The target is a bacterial isochorismatase, possibly a single domain of it, and the binder is a nanobody.

Target sequence: MATTSSTLTRERIIGDIAEILQVPVEEIGDDTNVLDVGLDSVRLMSLIERWRAAGAVKADLVALASDPVVGAWVRELTEDAAAAGHTQGADR

Starting nanobody: QVQLVESGGGLVQAGGSLRLSCAASGSDGLLLNMGWYRQAPGKQRELVAAILISGRLKYADSVKGRFTISRGNAKNTVYLQMNSLSVEDTAVYYCAALYLSYNIELGFFIPRRYWGQGTQVTVSS

Predicted complex (target, then binder):
């Protein structure tokens, strides 16, 4: 459904962070604490809405702010998006 | 307003153990994580261990298997059990707590971090 750049990947997530902070992507590493480099709440909420639209439907302020490190965000968001695309087959 | 009170630092021989404790008093919204950072002379402050609101634990690679973070009966208390200490562990250890705090001027919640005063841990050879 969301077909244009809709796949939420590590590259997309880092690019979104770099864009909203207006820095080169090379300055964003897995160990970067985004709160320490100036990501404010308004921009964070904007990113969350963007990422929810891309499939990370469980992304929220509490979950992301509790561990505000890029590597953790990439892991959490990509797992969330992958799970959201799976309507199954499998019961449970 | 939140205040963090640390205790348990001191001088210990290499190979020894120490237990740090930290209690938060007051409140500033929702506690997102709580844990320990350390700073050796001339180095940047680094995360040692933390407990997230989800219950998940995080450790720095350099302390994994030697240090254990745990929660006390009061949810705003954490302990750091430090075993098999070496001179590389010598640092000031800071308790830290991150809250989701309501900002009246902005009209919404923002993350806000609080720090303790720090406690010196010195490991002698």
């Amino acid at each position: 459904m969301a077909t244009t750049s809709s796949t939420l990947t590590r590259e997309r997530i880092i690019g979104d962070i770099a864009e909203i902070l207006q820095v080169p992507v090379e300055e964003i590493g897995d160990d970067t604490n985004v709160l320490d480099v100036g990501l404010d709440s308004v921009r964070l909420m904007s990113l969350i809405e963007r990422w929810r639209a891309a499939g990370a439907v469980k992304a929220d302020l509490v979950a992301l702010a509790s561990d505000p490190v890029v590597g953790a965000w990439v892991r959490e968001l990509t797992e969330d998006a992958a799970a959201a695309g799976h309507t199954q087959g499998a019961d449970r | 307003q939140v205040q963090l009170v640390e205790s348990g630092g001191g001088l210990v021989q290499a190979g020894g153990s120490l237990r740090l404790s930290c209690a938060a008093s007051g409140s500033d919204g929702l506690l997102l994580n709580m844990g320990w950072y350390r700073q050796a002379p001339g180095k940047q402050r680094e995360l040692v261990a933390a407990i997230l609101i989800s219950g998940r634990l995080k450790y720095a690679d350099s302390v994994k298997g030697r240090f254990t973070i745990s929660r006390g009966n009061a949810k705003n208390t954490v302990y750091l059990q430090m075993n098999s200490l070496s001179v590389e562990d010598t640092a000031v250890y800071y308790c830290a707590a991150l809250y989701l705090s309501y900002n009246i001027e902005l009209g919404f919640f923002i993350p806000r971090r609080y720090w303790g005063q720090g406690t010196q841990v010195t490991v002698s050879s």

The site is mostly helical, with hydrophobic target residues such as L35, V42, L61, V62 and A65 among the polar S41 and S66 and the acidic D67. Numbering runs sequentially along each chain, without an antibody scheme. All structures and outcomes here are computed predictions, plausible but untested. Each candidate makes replacements in the binder and faces the incumbent, the best design so far.

## Candidate 1

Q: Is L32K+I53V+K58R predicted to bind more tightly than the starting design?

A: No, far less tightly. Binder L32 (CDR1) and I53 (CDR2) originally rest against target V62, while K58 (CDR2) forms a salt bridge with target D67. The candidate has no reliable placement. Arginine preserves the charge at 58, so lysine on a hydrophobic patch is perhaps the likelier problem.

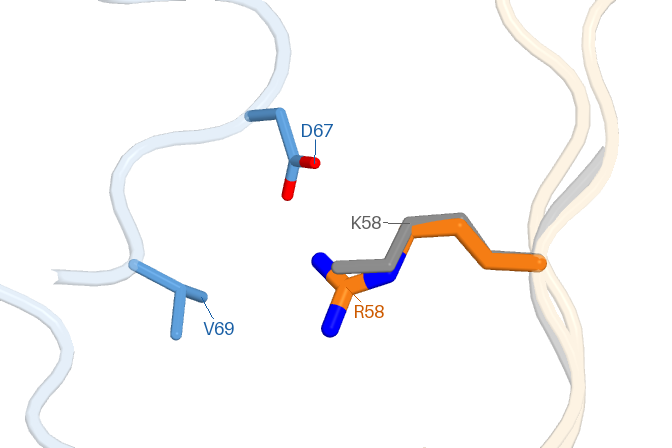
K58R is overlaid on the incumbent's pose near target D67 and V69, with the old side chain gray, the new orange and target residues blue. Here and below, any dashes link polar atoms that lie close in one sampled model; the text follows the consensus of the predictions, so the two can differ.

## Candidate 2

Q: Does L32F+K58V+P111H reduce predicted binding?

A: Yes, greatly, and no convincing complex emerges. Valine cannot keep the salt bridge to target D67, and histidine puts a polar ring where binder P111 (CDR3) meets target L35.

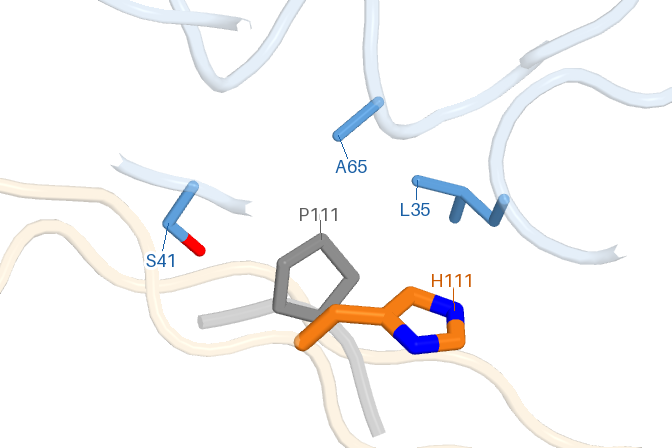
P111H is overlaid near target L35, S41 and A65.

## Candidate 3

Q: Is modelled binding gained or reduced with K58H+F109H+R113S?

A: Sharply reduced, with the placement uncertain. Binder F109 and R113 (CDR3) only graze the target in the incumbent. Histidine, mostly uncharged, probably stands in poorly for lysine opposite target D67.

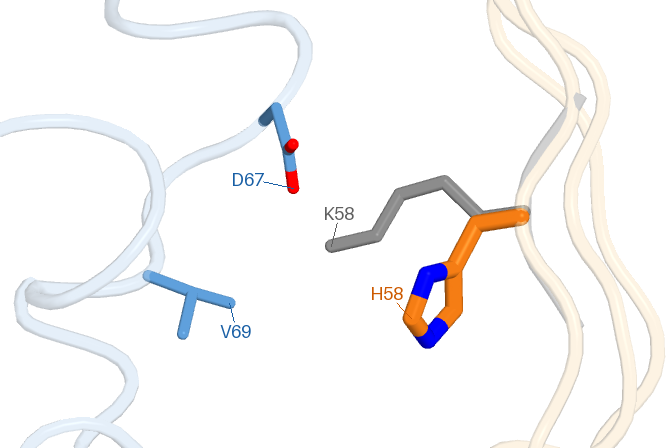
K58H is overlaid near target D67 and V69.

## Candidate 4

Q: Where does N33E+F108R+F109Y stand against the incumbent in predicted binding?

A: Far behind. Binder N33 (CDR1) hydrogen-bonds to the backbone of target S66, and F108 (CDR3) covers target S41 and V42. Charges may suit neither spot, but there is no trustworthy new structure to check.

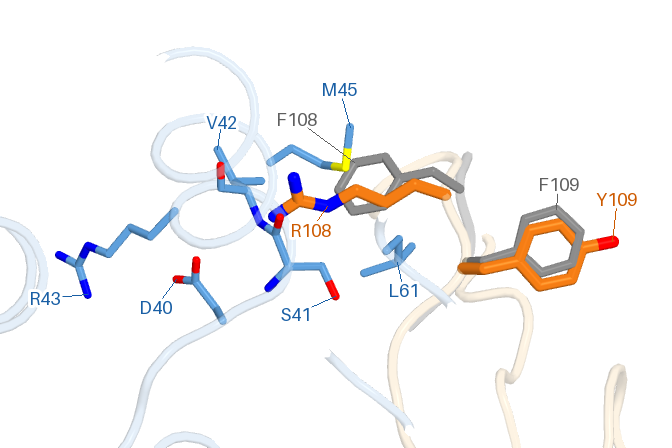
F109Y and F108R are overlaid near target S41, V42, R43 and L61.

## Candidate 5

Q: Is L32T+L100I+I110Y expected to bind more tightly than the incumbent?

A: No, much less tightly. In CDR3, binder L100 lies against target L61 and I110 against target S41. Altered branching and bulk may spoil the fit, and the candidate finds no definite position.

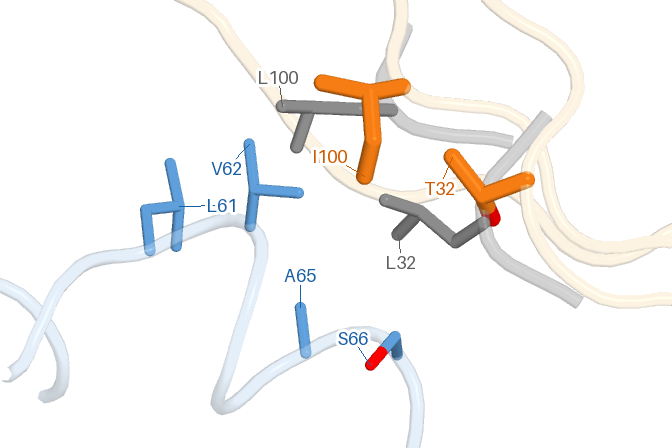
L32T and L100I are overlaid near target L61, V62, A65 and S66.

## Candidate 6

Q: Does L32N+L52K+I53N reduce computed binding?

A: Yes, severely, leaving the complex unresolved. Binder L52 (CDR2) touches target D67, so lysine looks attractive there. However, all three replacements give up hydrophobic side chains, which may outweigh any charge benefit.

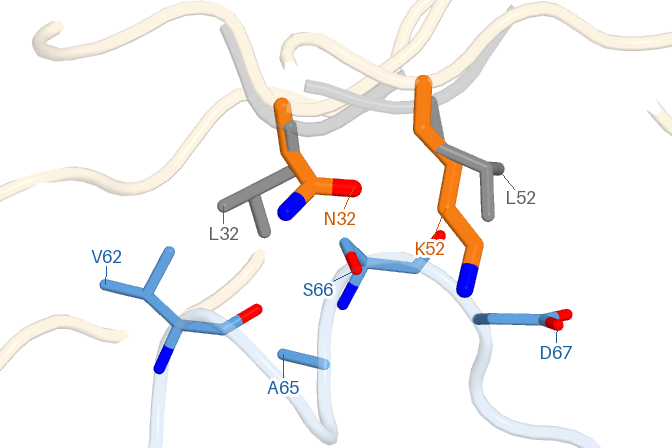
L32N and L52K are overlaid near target V62, A65, S66 and D67.

## Candidate 7

Q: Is predicted binding gained or reduced with L30G+F108M+F109L?

A: Reduced, with no dependable placement. Glycine removes the side chain that binder L30 (CDR1) sets against target V62. The CDR3 replacements stay hydrophobic but lose their rings, so shape may matter too.

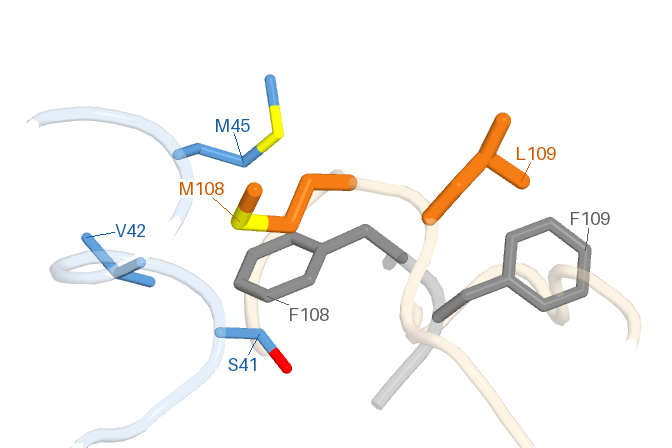
F108M and F109L are shown with target S41, V42 and M45.

## Candidate 8

Q: Where does N33S+F109L+I110L rank in modelled binding?

A: Far behind the incumbent. Serine may be too short to reach the backbone of target S66 as binder N33 does, though the new contacts are too uncertain to tell.

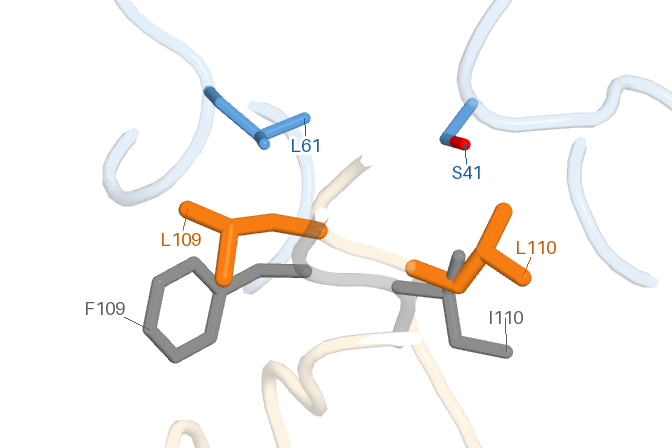
F109L and I110L are shown with target S41 and L61.

## Candidate 9

Q: Is L32Y+F108T+I110L predicted to tighten binding?

A: No, it weakens it greatly, and no clear arrangement results. Tyrosine may crowd the patch that binder L32 covers, target V62, A65 and S66, while threonine offers target V42 less surface than phenylalanine.

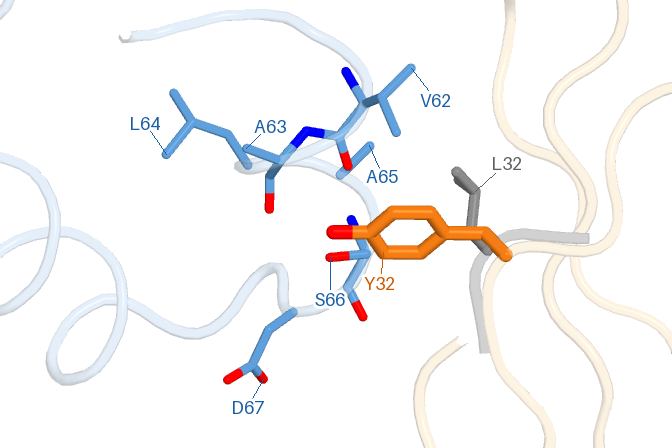
L32Y is overlaid near target V62, A65 and S66.

## Candidate 10

Q: Does L32T+K58E+L98W reduce expected binding?

A: Yes, by a wide margin, with no credible placement. Glutamate probably repels target D67. Binder L98 (CDR3) only brushes target A65, but tryptophan may overfill that space.

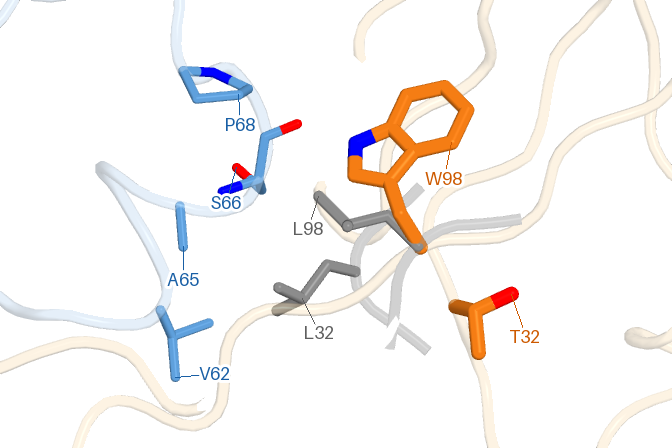
L98W and L32T are overlaid near target V62, A65, S66 and P68.

## Candidate 11

Q: Is computed binding gained or reduced with E105Y+F108Y+I110T?

A: Neither; it is about unchanged, so the starting design remains the incumbent. Binder Y108 keeps the contacts with target S41 and V42, while T110 only skims S41. Position 105 (CDR3) makes no lasting contact before or after, and binder R56 now approaches the like-charged target R75. Close packing at 110 seems dispensable here.

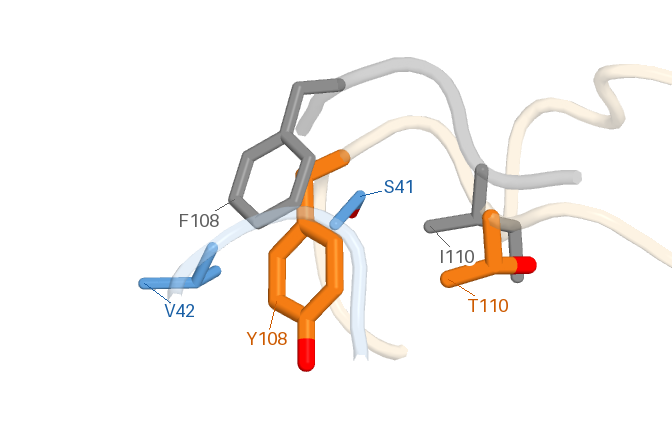
F108Y and I110T are shown with target S41 and V42.

## Candidate 12

Q: Where does L32T+I110Q+P111K stand in predicted binding?

A: Far behind the incumbent, with its position in doubt. All three side chains become more polar, which plausibly suits neither target V62, beside binder position 32, nor target L35, beside 111.

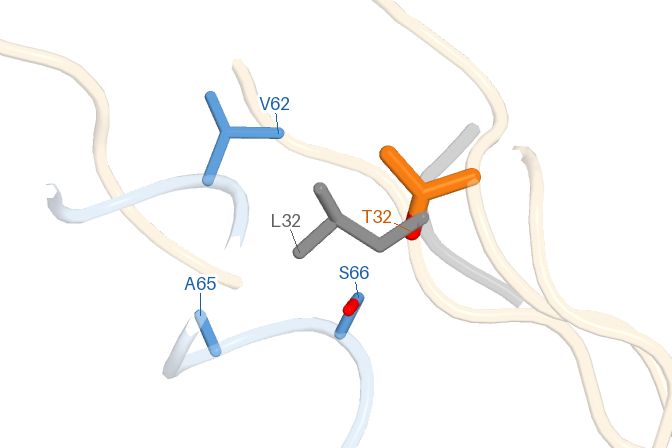
L32T is overlaid near target V62, A65 and S66.

## Candidate 13

Q: Does L32W+F108Y+F109T bind more tightly in the model?

A: No, far less tightly, and its contacts cannot be trusted. Since candidate 11 tolerates F108Y, suspicion falls on the bulky tryptophan near target A65 or the missing ring at binder position 109.

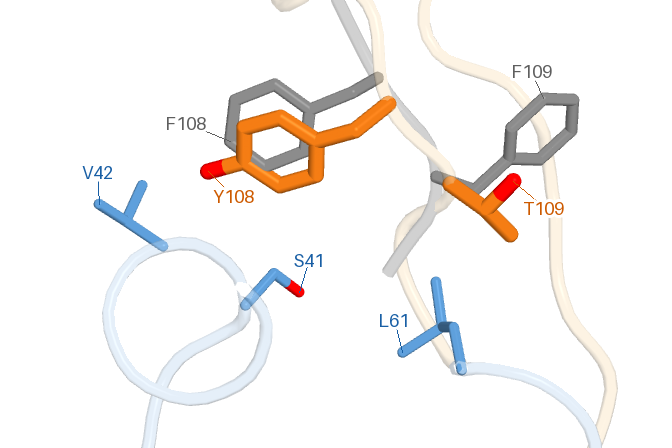
F108Y and F109T are overlaid near target S41, V42 and L61.

## Candidate 14

Q: Does N33Q+L98I+P111I reduce predicted binding?

A: No, it increases it greatly, and this candidate becomes the incumbent. Binder Q33 keeps the hydrogen bond to target S66. Where L98 only brushes target A65, I98 presses against target L35 and P68. I111 retains proline's contact with target L35 and adds S41 and A65.

Elsewhere, binder L52, F109 and R113 gain packing against target S66, L61 and L35 respectively, while I53 leaves target V62 and F108 leaves target S41. Fuller hydrophobic coverage around target L35 is a likely explanation, although no replacement is tested alone.

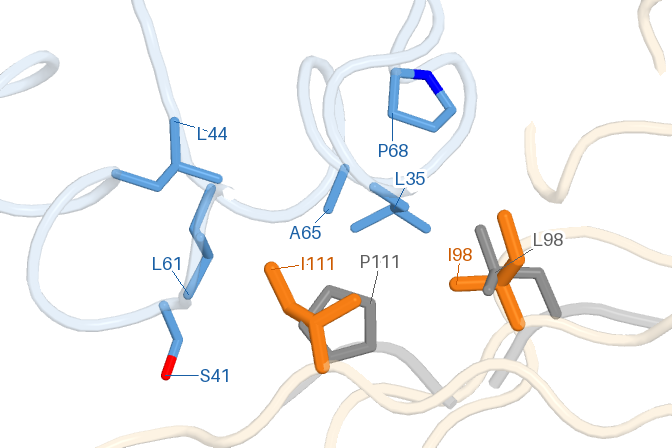
P111I and L98I are shown with target L35, S41, A65 and P68.

## Candidate 15

Q: Is modelled binding gained or reduced with Q33N+F108Y+F109Y?

A: Gained, and these replacements carry forward. Binder N33 keeps the hydrogen bond and also nestles against target S66. The tyrosines repeat the phenylalanines' contacts: 108 meets target V42, while 109 meets target L61 and makes a backbone hydrogen bond to target S41. Such similar contacts do not fully explain the gain.

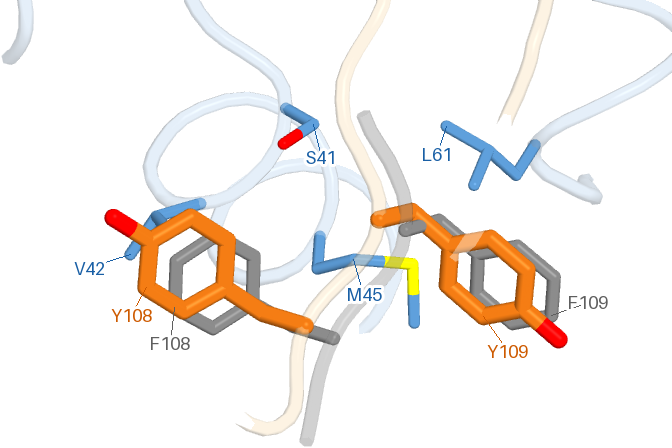
F109Y and F108Y are shown with target S41, V42, M45 and L61.

## Candidate 16

Q: Where does D28T+L57T+R113Q stand in expected binding?

A: Behind the incumbent, which stays. Binder positions 28 (CDR1) and 57 (CDR2) have no persistent contact in either design. R113 lies against target L35 and forms a salt bridge with target D36, whereas Q113 only grazes them. Losing those interactions is the probable cost.

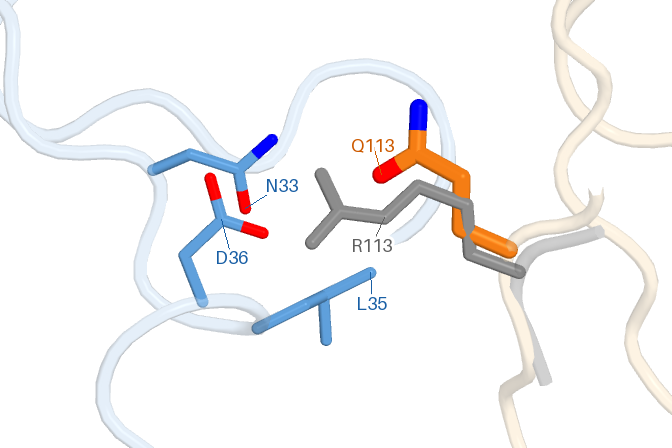
R113Q is shown with target N33, L35 and D36.

## What the predictions favor

Candidate 15 is the best overall, with predicted binding far ahead of the start. Its net replacements are L98I+F108Y+F109Y+P111I.

Final nanobody: QVQLVESGGGLVQAGGSLRLSCAASGSDGLLLNMGWYRQAPGKQRELVAAILISGRLKYADSVKGRFTISRGNAKNTVYLQMNSLSVEDTAVYYCAAIYLSYNIELGYYIIRRYWGQGTQVTVSS

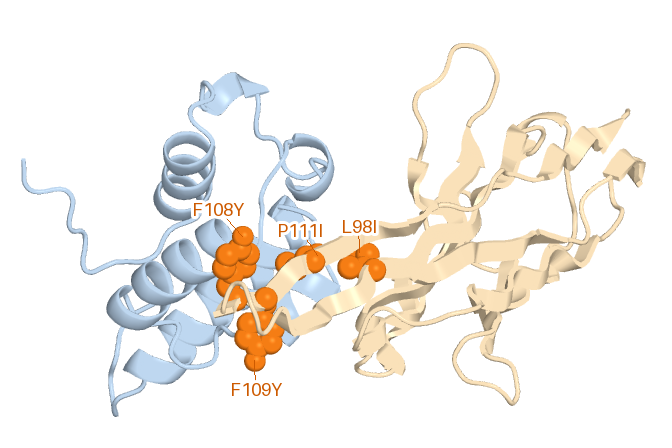
The final complex shows the target in pale blue and the binder in pale orange, with side chains that differ from the start as orange spheres.

The predictions favor branched hydrophobic side chains around target L35, supplied by binder I98 and I111, and aromatic ones at 108 and 109 against target V42 and L61. The best design also keeps leucines at 32, 52 and 100, against target A65, D67 and L61 respectively. Its polar contacts come from an amide at binder position 33, which bonds to the backbone of target S66, and from K58 and R113, which pair with target D67 and D36.

The predictions disfavor giving up those charges, putting charge on the hydrophobic patches, or removing the rings at 108 and 109. Every candidate that replaces binder L32 or K58 falls far behind, so both are best left alone. Because the replacements always come in groups, these preferences for individual positions remain inferences.